# Reshaping a minibinder for an HTH marR-type domain-containing protein

The target is an HTH marR-type domain-containing protein: MPDTDLSSYLAWLIASAHRQMKLSLAQLTAEEGVNEEHWRILHAVSDEAGHSMSELAAQVLLNLPALTKNVDKLVSRGLVLRSADDYDSRKVLIFITDRGIKLLARLQPGVDAHHAAIEEALGPRNAKQLKRLLERFIEESGPR

The starting minibinder is: SEERKREKKALKEMRKAVRRGKYRLQRGEGDLEDYKKELKKIYFILKELFPDEESKEFKELEKIDIDKAEEFTTEEAFELAKAIVKAINVLLER

Folding the sequences together gives this model.
């Protein structure tokens, strides 16, 4: 059965859609000198709760080397900081700074408009259903 | 198990709350009285959920005089926070 185009596989469609969304969001984040991966990290740490590198890597879908590079950049910009965990000195926690919070606030309207435009293009009902199907797939098929 | 998953989620959320409160106080954003109430609440939740826990970290937590938590200084509140997180970390590793 050799005639199935790669582009018809669900996995390829999902990867392609994600790449496209990432690129278009990058236009917005570039105005603040950060990329989409930086934005994901800032958003993840915006709860001000401190996140270990391993927890953060899973939350933002980056491997540890890629996360380290991105966090280094954000630290150099004063947007996040590393702190030794007061309760386990072997752990490093990542916290958002006030500057990082302010940067996210400036990006928020554009990010909201970006995601709203995606859902509008699909249609609100279709977007909602697609989210439900993806959530179900992720929950039932999650990698170890 | 599903119960263990829910347990871990609750423990992680309590740990986040403890860390967030300390971080906010260190930046002058939080309220010490609210933080002490949150810590006291978490202390009793842990004792209720894990009444038979024998780890060193949990025993150290139990030594803290929680009834005096409302009178704690910032430094004493941070020591309680430290004990709570250490106990949670051990519970997460089980």
């Amino acid at each position: 059965m050799p005639d199935t185009d790669l582009s018809s596989y669900l996995a390829w469609l999902i990867a392609s859609a994600h790449r496209q969304m990432k690129l278009s969001l990058a236009q917005l984040t570039a105005e603040e000198g950060v990329n989409e991966e930086h934005w994901r990290i800032l958003h993840a740490v915006s709860d001000e709760a401190g996140h270990s590198m391993s927890e953060l890597a899973a939350q933002v879908l980056l491997n540890l080397p890629a996360l380290t590079k991105n966090v280094d950049k954000l630290v150099s910009r004063g947007l996040v900081l590393r702190s030794a965990d007061d309760y386990d000195s072997r752990k490093v926690l990542i916290f958002i700074t006030d500057r990082g919070i302010k940067l996210l606030a400036r990006l928020q309207p554009g990010v909201d408009a970006h995601h709203a435009a995606i859902e509008e293009a699909l249609g609100p009902r279709n977007a909602k259903q697609l989210k439900r199907l993806l959530e179900r797939f992720i929950e039932e098929s999650g990698p170890r | 198990s599903e119960e263990r998953k829910r347990e871990k989620k609750a423990l992680k959320e309590m740990r986040k709350a403890v860390r967030r409160g300390k971080y906010r106080l260190q930046r002058g954003e939080g309220d010490l009285e609210d933080y002490k109430k949150e810590l006291k609440k978490i202390y009793f939740i842990l004792k209720e959920l894990f009444p038979d826990e024998e780890s060193k970290e949990f025993k150290e937590l139990e030594k803290i005089d929680i009834d005096k938590a409302e009178e704690f200084t910032t430094e004493e509140a941070f020591e309680l926070a430290k004990a709570i997180v250490k106990a949670i970390n051990v519970l997460l590793e089980r």

All structures and binding effects here are computed predictions, not experimental measurements.

## Helix 1 and the target's Phe95

Round 1 makes the substitution Tyr23→Phe in the binder's first helix. The tyrosine rests against the target's Glu48 and Phe95 and hydrogen-bonds to the backbone of its Ile96. The calculation strongly disfavors the change, and the starting design remains the parent sequence, on which the next variant is built. With phenylalanine, the binder cannot be placed reliably on the target. Only a hydroxyl has gone, which suggests that its hydrogen bond anchors the helix.

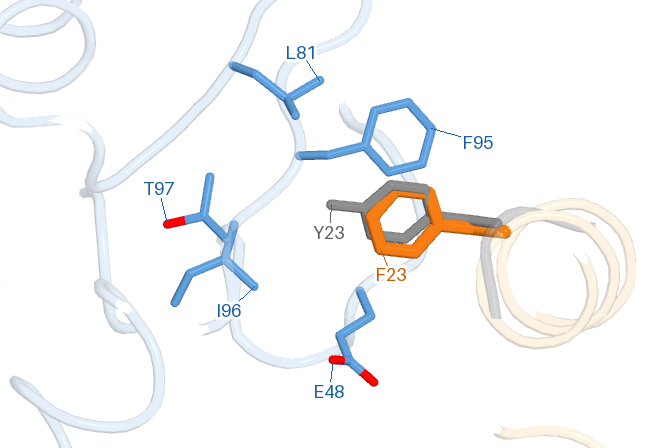
Tyr23→Phe near the target's Glu48, Phe95 and Ile96, with the old side chain gray, the new one orange and target residues blue. The close-ups each come from a single predicted structure, whose polar contacts are dashed; the text counts only contacts that most of the models share.

## The target's loop at Asp86 and Tyr87

Round 2 combines Leu49→Met in helix 2 with Lys86→Ile in helix 5. The leucine has no lasting contact with the target, while the lysine grazes target Tyr87. The modelled interaction gets stronger, and both substitutions enter the parent sequence. Ile86 lies against the tyrosine, whereas Met49 still has no partner. A hydrophobic neighbor for the ring is the likely benefit, though neither change is tested alone.

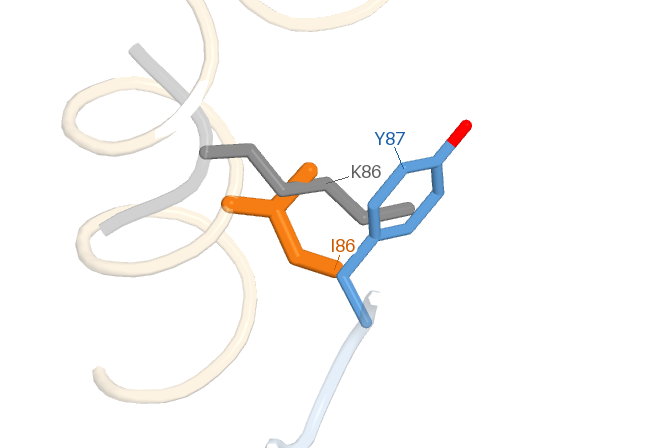
Lys86→Ile beside the target's Tyr87.

Round 3 pairs Lys22→Ala with Tyr35→Leu. Lys22, in helix 1, forms a salt bridge with target Asp86; Tyr35, in helix 2, does not engage the target. The pair is predicted to diminish binding and is dropped. Neither new residue holds a contact. The missing salt bridge may be responsible, but so may an effect of Leu35 on the binder's fold.

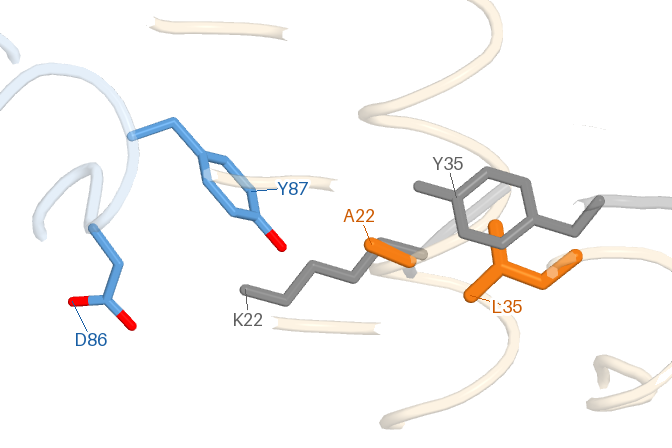
Lys22→Ala and Tyr35→Leu, with the target's Asp86 and Tyr87.

Round 4 tries Val85→Gly in helix 5, where the valine has no persistent target contact in the current parent sequence. Predicted binding improves greatly, and the glycine is kept. It only brushes target Tyr87, but the binder's Val18 now leans on that tyrosine and its Asn89 hydrogen-bonds to the tyrosine's backbone. Removing a side chain seems to let the target's loop settle between helices 1 and 5.

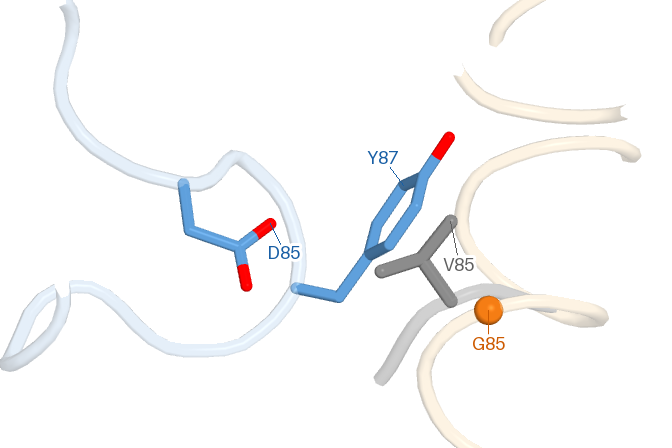
The binder's Val85→Gly, with the target's Asp85 and Tyr87.

## Charges facing the target's Asp98 and Arg90

Round 5 reverses a charge in a binder loop with Glu29→Lys. The glutamate sits near another acid, target Asp98. The substitution is predicted to be helpful and is carried forward. Lys29 forms a salt bridge with Asp98, so the gain probably comes from turning repulsion into attraction.

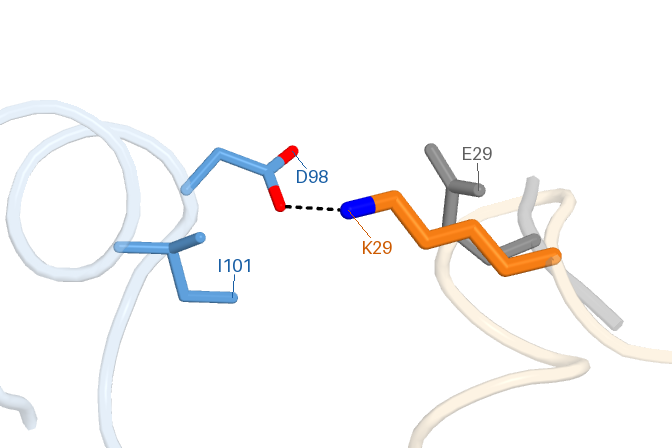
Glu29→Lys near the target's Asp98 and Ile101.

In round 6, Glu93→Gln neutralizes a helix 5 residue that pairs with target Arg90 but also lies close to target Asp88. The modelled interaction is essentially unchanged, and the parent sequence keeps glutamate. Gln93 has no regular partner, and the binder's Arg19 is no longer near target Lys91. Lost attraction and relieved repulsion may roughly cancel.

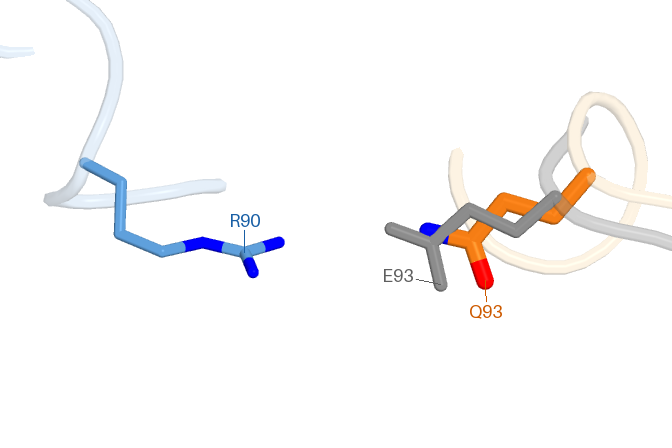
Glu93→Gln beside the target's Arg90.

## Side chains against the target's Tyr87 and Glu48

Round 7 uses Ile86→Val to shorten a side chain that rests on target Tyr87. This is predicted to be harmless but brings no gain, so isoleucine stays. Valine still reaches the tyrosine, suggesting that either branched hydrophobic residue offers enough surface.

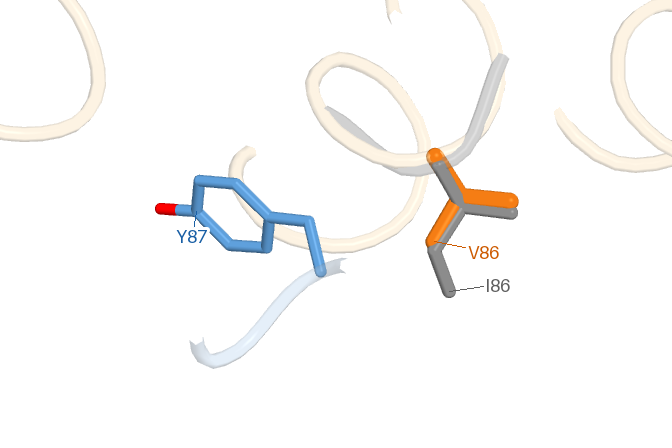
Ile86→Val next to the target's Tyr87.

Round 8 makes Arg27→Ala and Ile86→Trp together. Arg27, in helix 1, forms salt bridges with the target's Glu48 and Asp98, while Ile86 contacts its Tyr87. The modelled interaction gets weaker, and neither is kept. Ala27 loses both bridges, although binder Lys29 picks up Glu48. Trp86 still meets Tyr87, but the binder's Val18, Lys82 and Asn89 let go of it. Lost charge pairing, crowding by the large ring, or both could be at work.

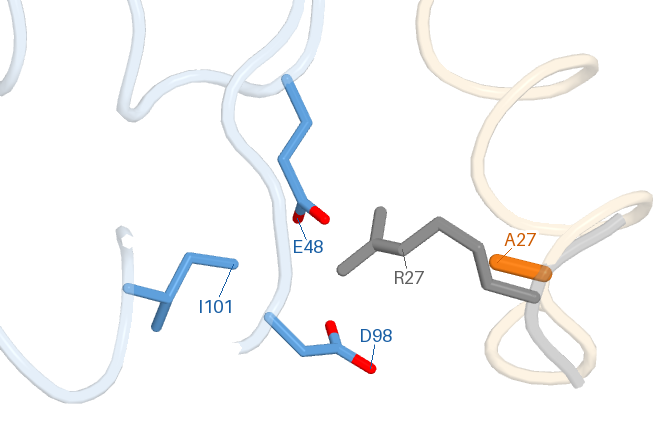
Arg27→Ala, with the target's Glu48, Asp98 and Ile101.

Round 9 introduces Tyr23→Ile, replacing the residue that touches the target's Glu48 and Phe95 and bonds to its Ile96 backbone. The change is predicted to be very harmful, and tyrosine remains. Isoleucine keeps only the Phe95 contact. Its neighbors rearrange: Arg27 trades target Asp98 for the Ile96 backbone, Arg24 stops leaning on target Glu48, and Lys29 pairs with that acid. As in round 1, a hydrophobic side chain without the hydroxyl appears insufficient.

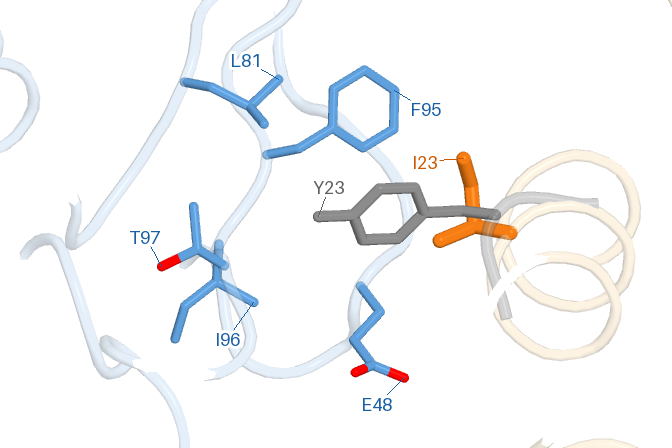
Tyr23→Ile among the target's Glu48, Phe95 and Ile96.

## Polar positions on helix 1 and the adjoining loop

Round 10 tests Asp31→Lys at a binder loop position with no consistent target contact. The calculation is indifferent, and the parent sequence stands. Lysine finds no partner either, so extra positive charge seems of little use without an acid in reach.

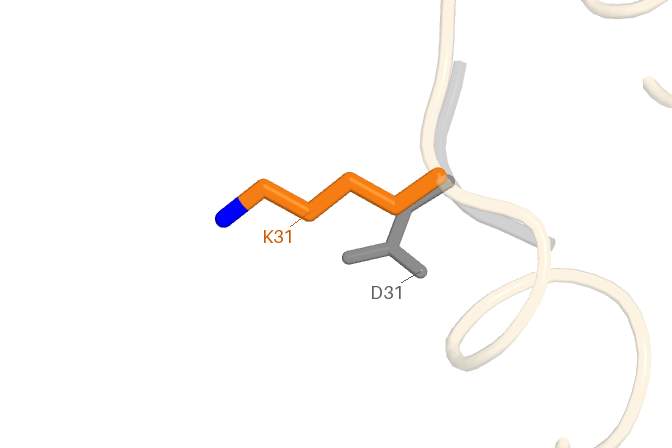
Asp31→Lys, with no target residue near enough to draw.

Round 11 makes Arg19→His in helix 1. The arginine lies against the target's Ala49 and Leu93 and pairs with its Asp85, but is also near its positive Lys91. Predicted binding holds level, and arginine is retained. Histidine hydrogen-bonds to Asp85 and touches the target's Tyr87 and Leu93, apparently a comparable mix of polar and nonpolar contact.

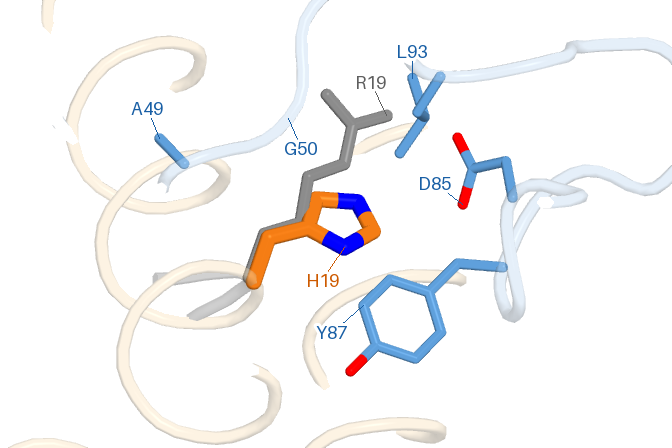
Arg19→His, with the target's Ala49, Asp85, Tyr87 and Leu93.

In round 12, Lys29→His replaces the loop lysine that pairs with target Asp98. The computed result is about the same, so lysine stays. Histidine makes a hydrogen bond to the same aspartate. This suggests that a polar partner free of negative charge is enough, even without a salt bridge.

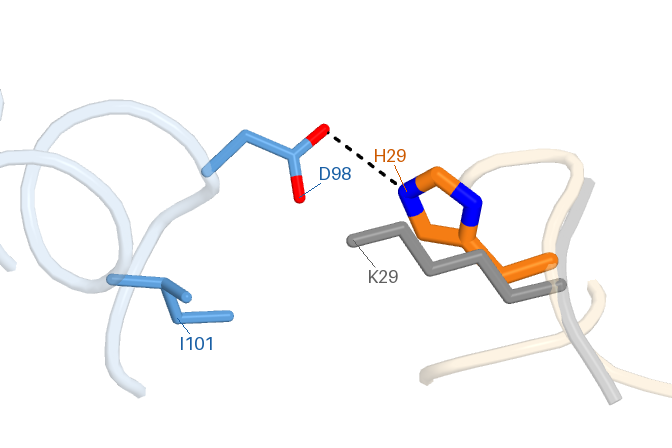
Lys29→His near the target's Asp98 and Ile101.

## Across from the target's Tyr87 and Ala49

Round 13 applies Gly85→Val to the binder glycine that lightly touches target Tyr87. The substitution is disfavored by the calculation and set aside. Valine contacts the tyrosine, but the binder's Val18 and Asn89 lose their hold on it, and its Glu93 parts from target Arg90. The added bulk probably props the two surfaces apart.

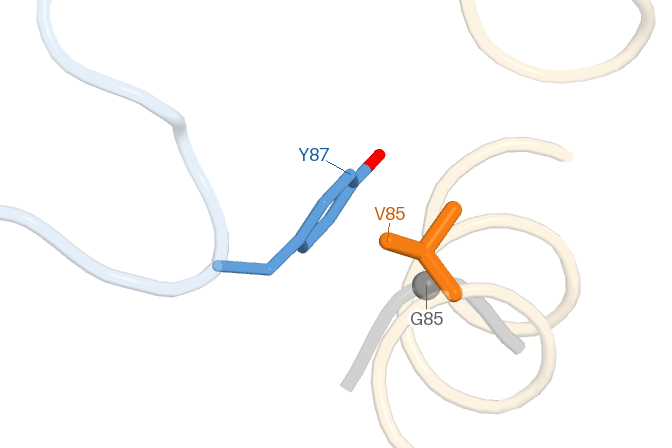
Gly85→Val beside the target's Tyr87.

Round 14 puts a small polar residue at the same glancing contact, with Gly85→Ser. The modelled interaction weakens, and glycine is retained. Serine sits against target Tyr87 and costs the same neighboring contacts as valine. Even a short side chain seems to be in the way.

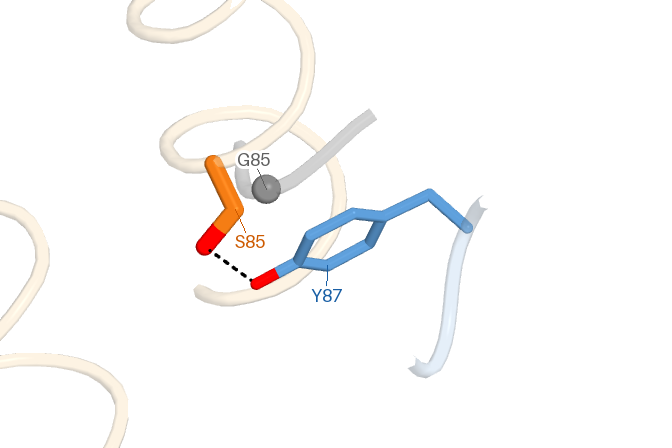
Gly85→Ser beside the target's Tyr87.

Round 15 makes Lys16→Glu in helix 1, where the lysine rests on target Ala49. The predicted effect is neutral, and the parent sequence is unchanged. Glutamate keeps that contact, though it lies near the like-charged target Asp47. Binder Arg15 now touches target Tyr87 while Val18 and Asn89 release it, and binder Arg19 is no longer close to target Lys91. These shifts do not clearly explain the result, but they caution against crediting the benefit of Gly85 to Val18 and Asn89 alone.

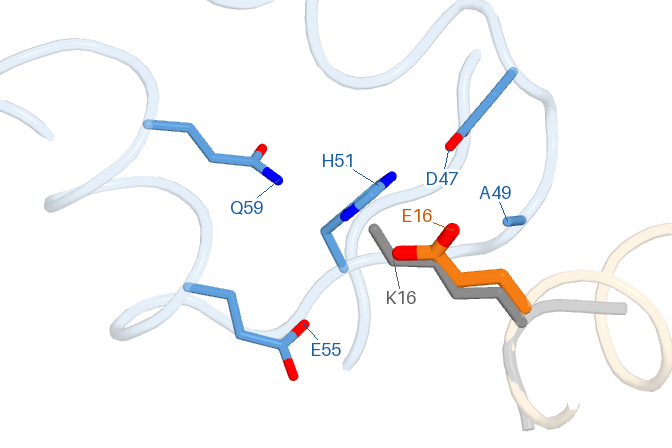
Lys16→Glu, with the target's Asp47, Ala49, His51 and Glu55.

Round 16 tries Gly85→Ile, placing a larger hydrophobic residue where glycine skims target Tyr87. It is predicted to diminish binding and is not adopted. Isoleucine makes no stable contact of its own, and the binder's Val18, Asn89 and Glu93 lose the same interactions as in round 13. Obstruction is again the likely cause.

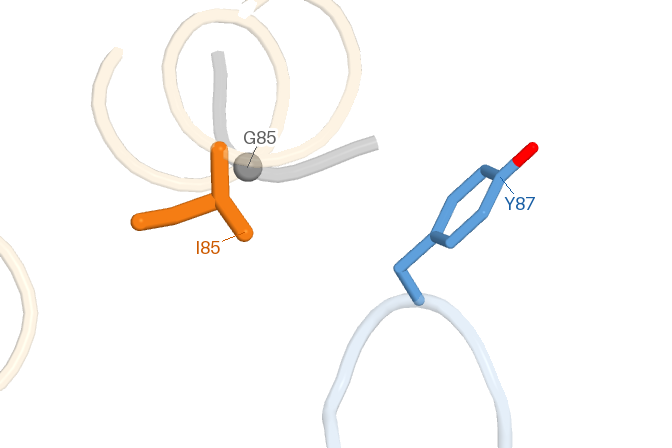
Gly85→Ile beside the target's Tyr87.

## The whole interface

The best design carries Glu29→Lys, Leu49→Met, Val85→Gly and Lys86→Ile. Its interface is modelled with confidence, and it is predicted to bind far better than the starting design.

Its sequence is: SEERKREKKALKEMRKAVRRGKYRLQRGKGDLEDYKKELKKIYFILKEMFPDEESKEFKELEKIDIDKAEEFTTEEAFELAKAIGIAINVLLER

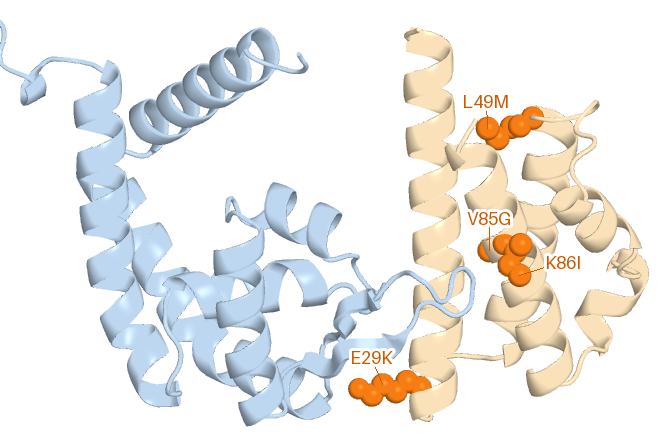
The final complex, with the target pale blue, the binder pale orange and side chains that differ from the start as orange spheres.

The predictions favor a binder that engages two patches. At the target's Glu48, Phe95 and Ile96, they call for tyrosine at binder position 23, offering both a ring and a hydroxyl. Around it they favor basic residues facing the target's acids: Arg27 toward Glu48 and Asp98, and Lys22 toward Asp86, though each is tested only alongside another substitution. Lysine or histidine suits position 29, and arginine or histidine suits position 19.

At the target's Tyr87, the predictions favor open space with a hydrophobic wall: glycine at binder position 85, and isoleucine or valine at 86. The charge changes tried at 16, 31 and 93 matter little. The calculations argue against phenylalanine or isoleucine at 23, an acid at 29, and a side chain at 85, even one as small as serine's.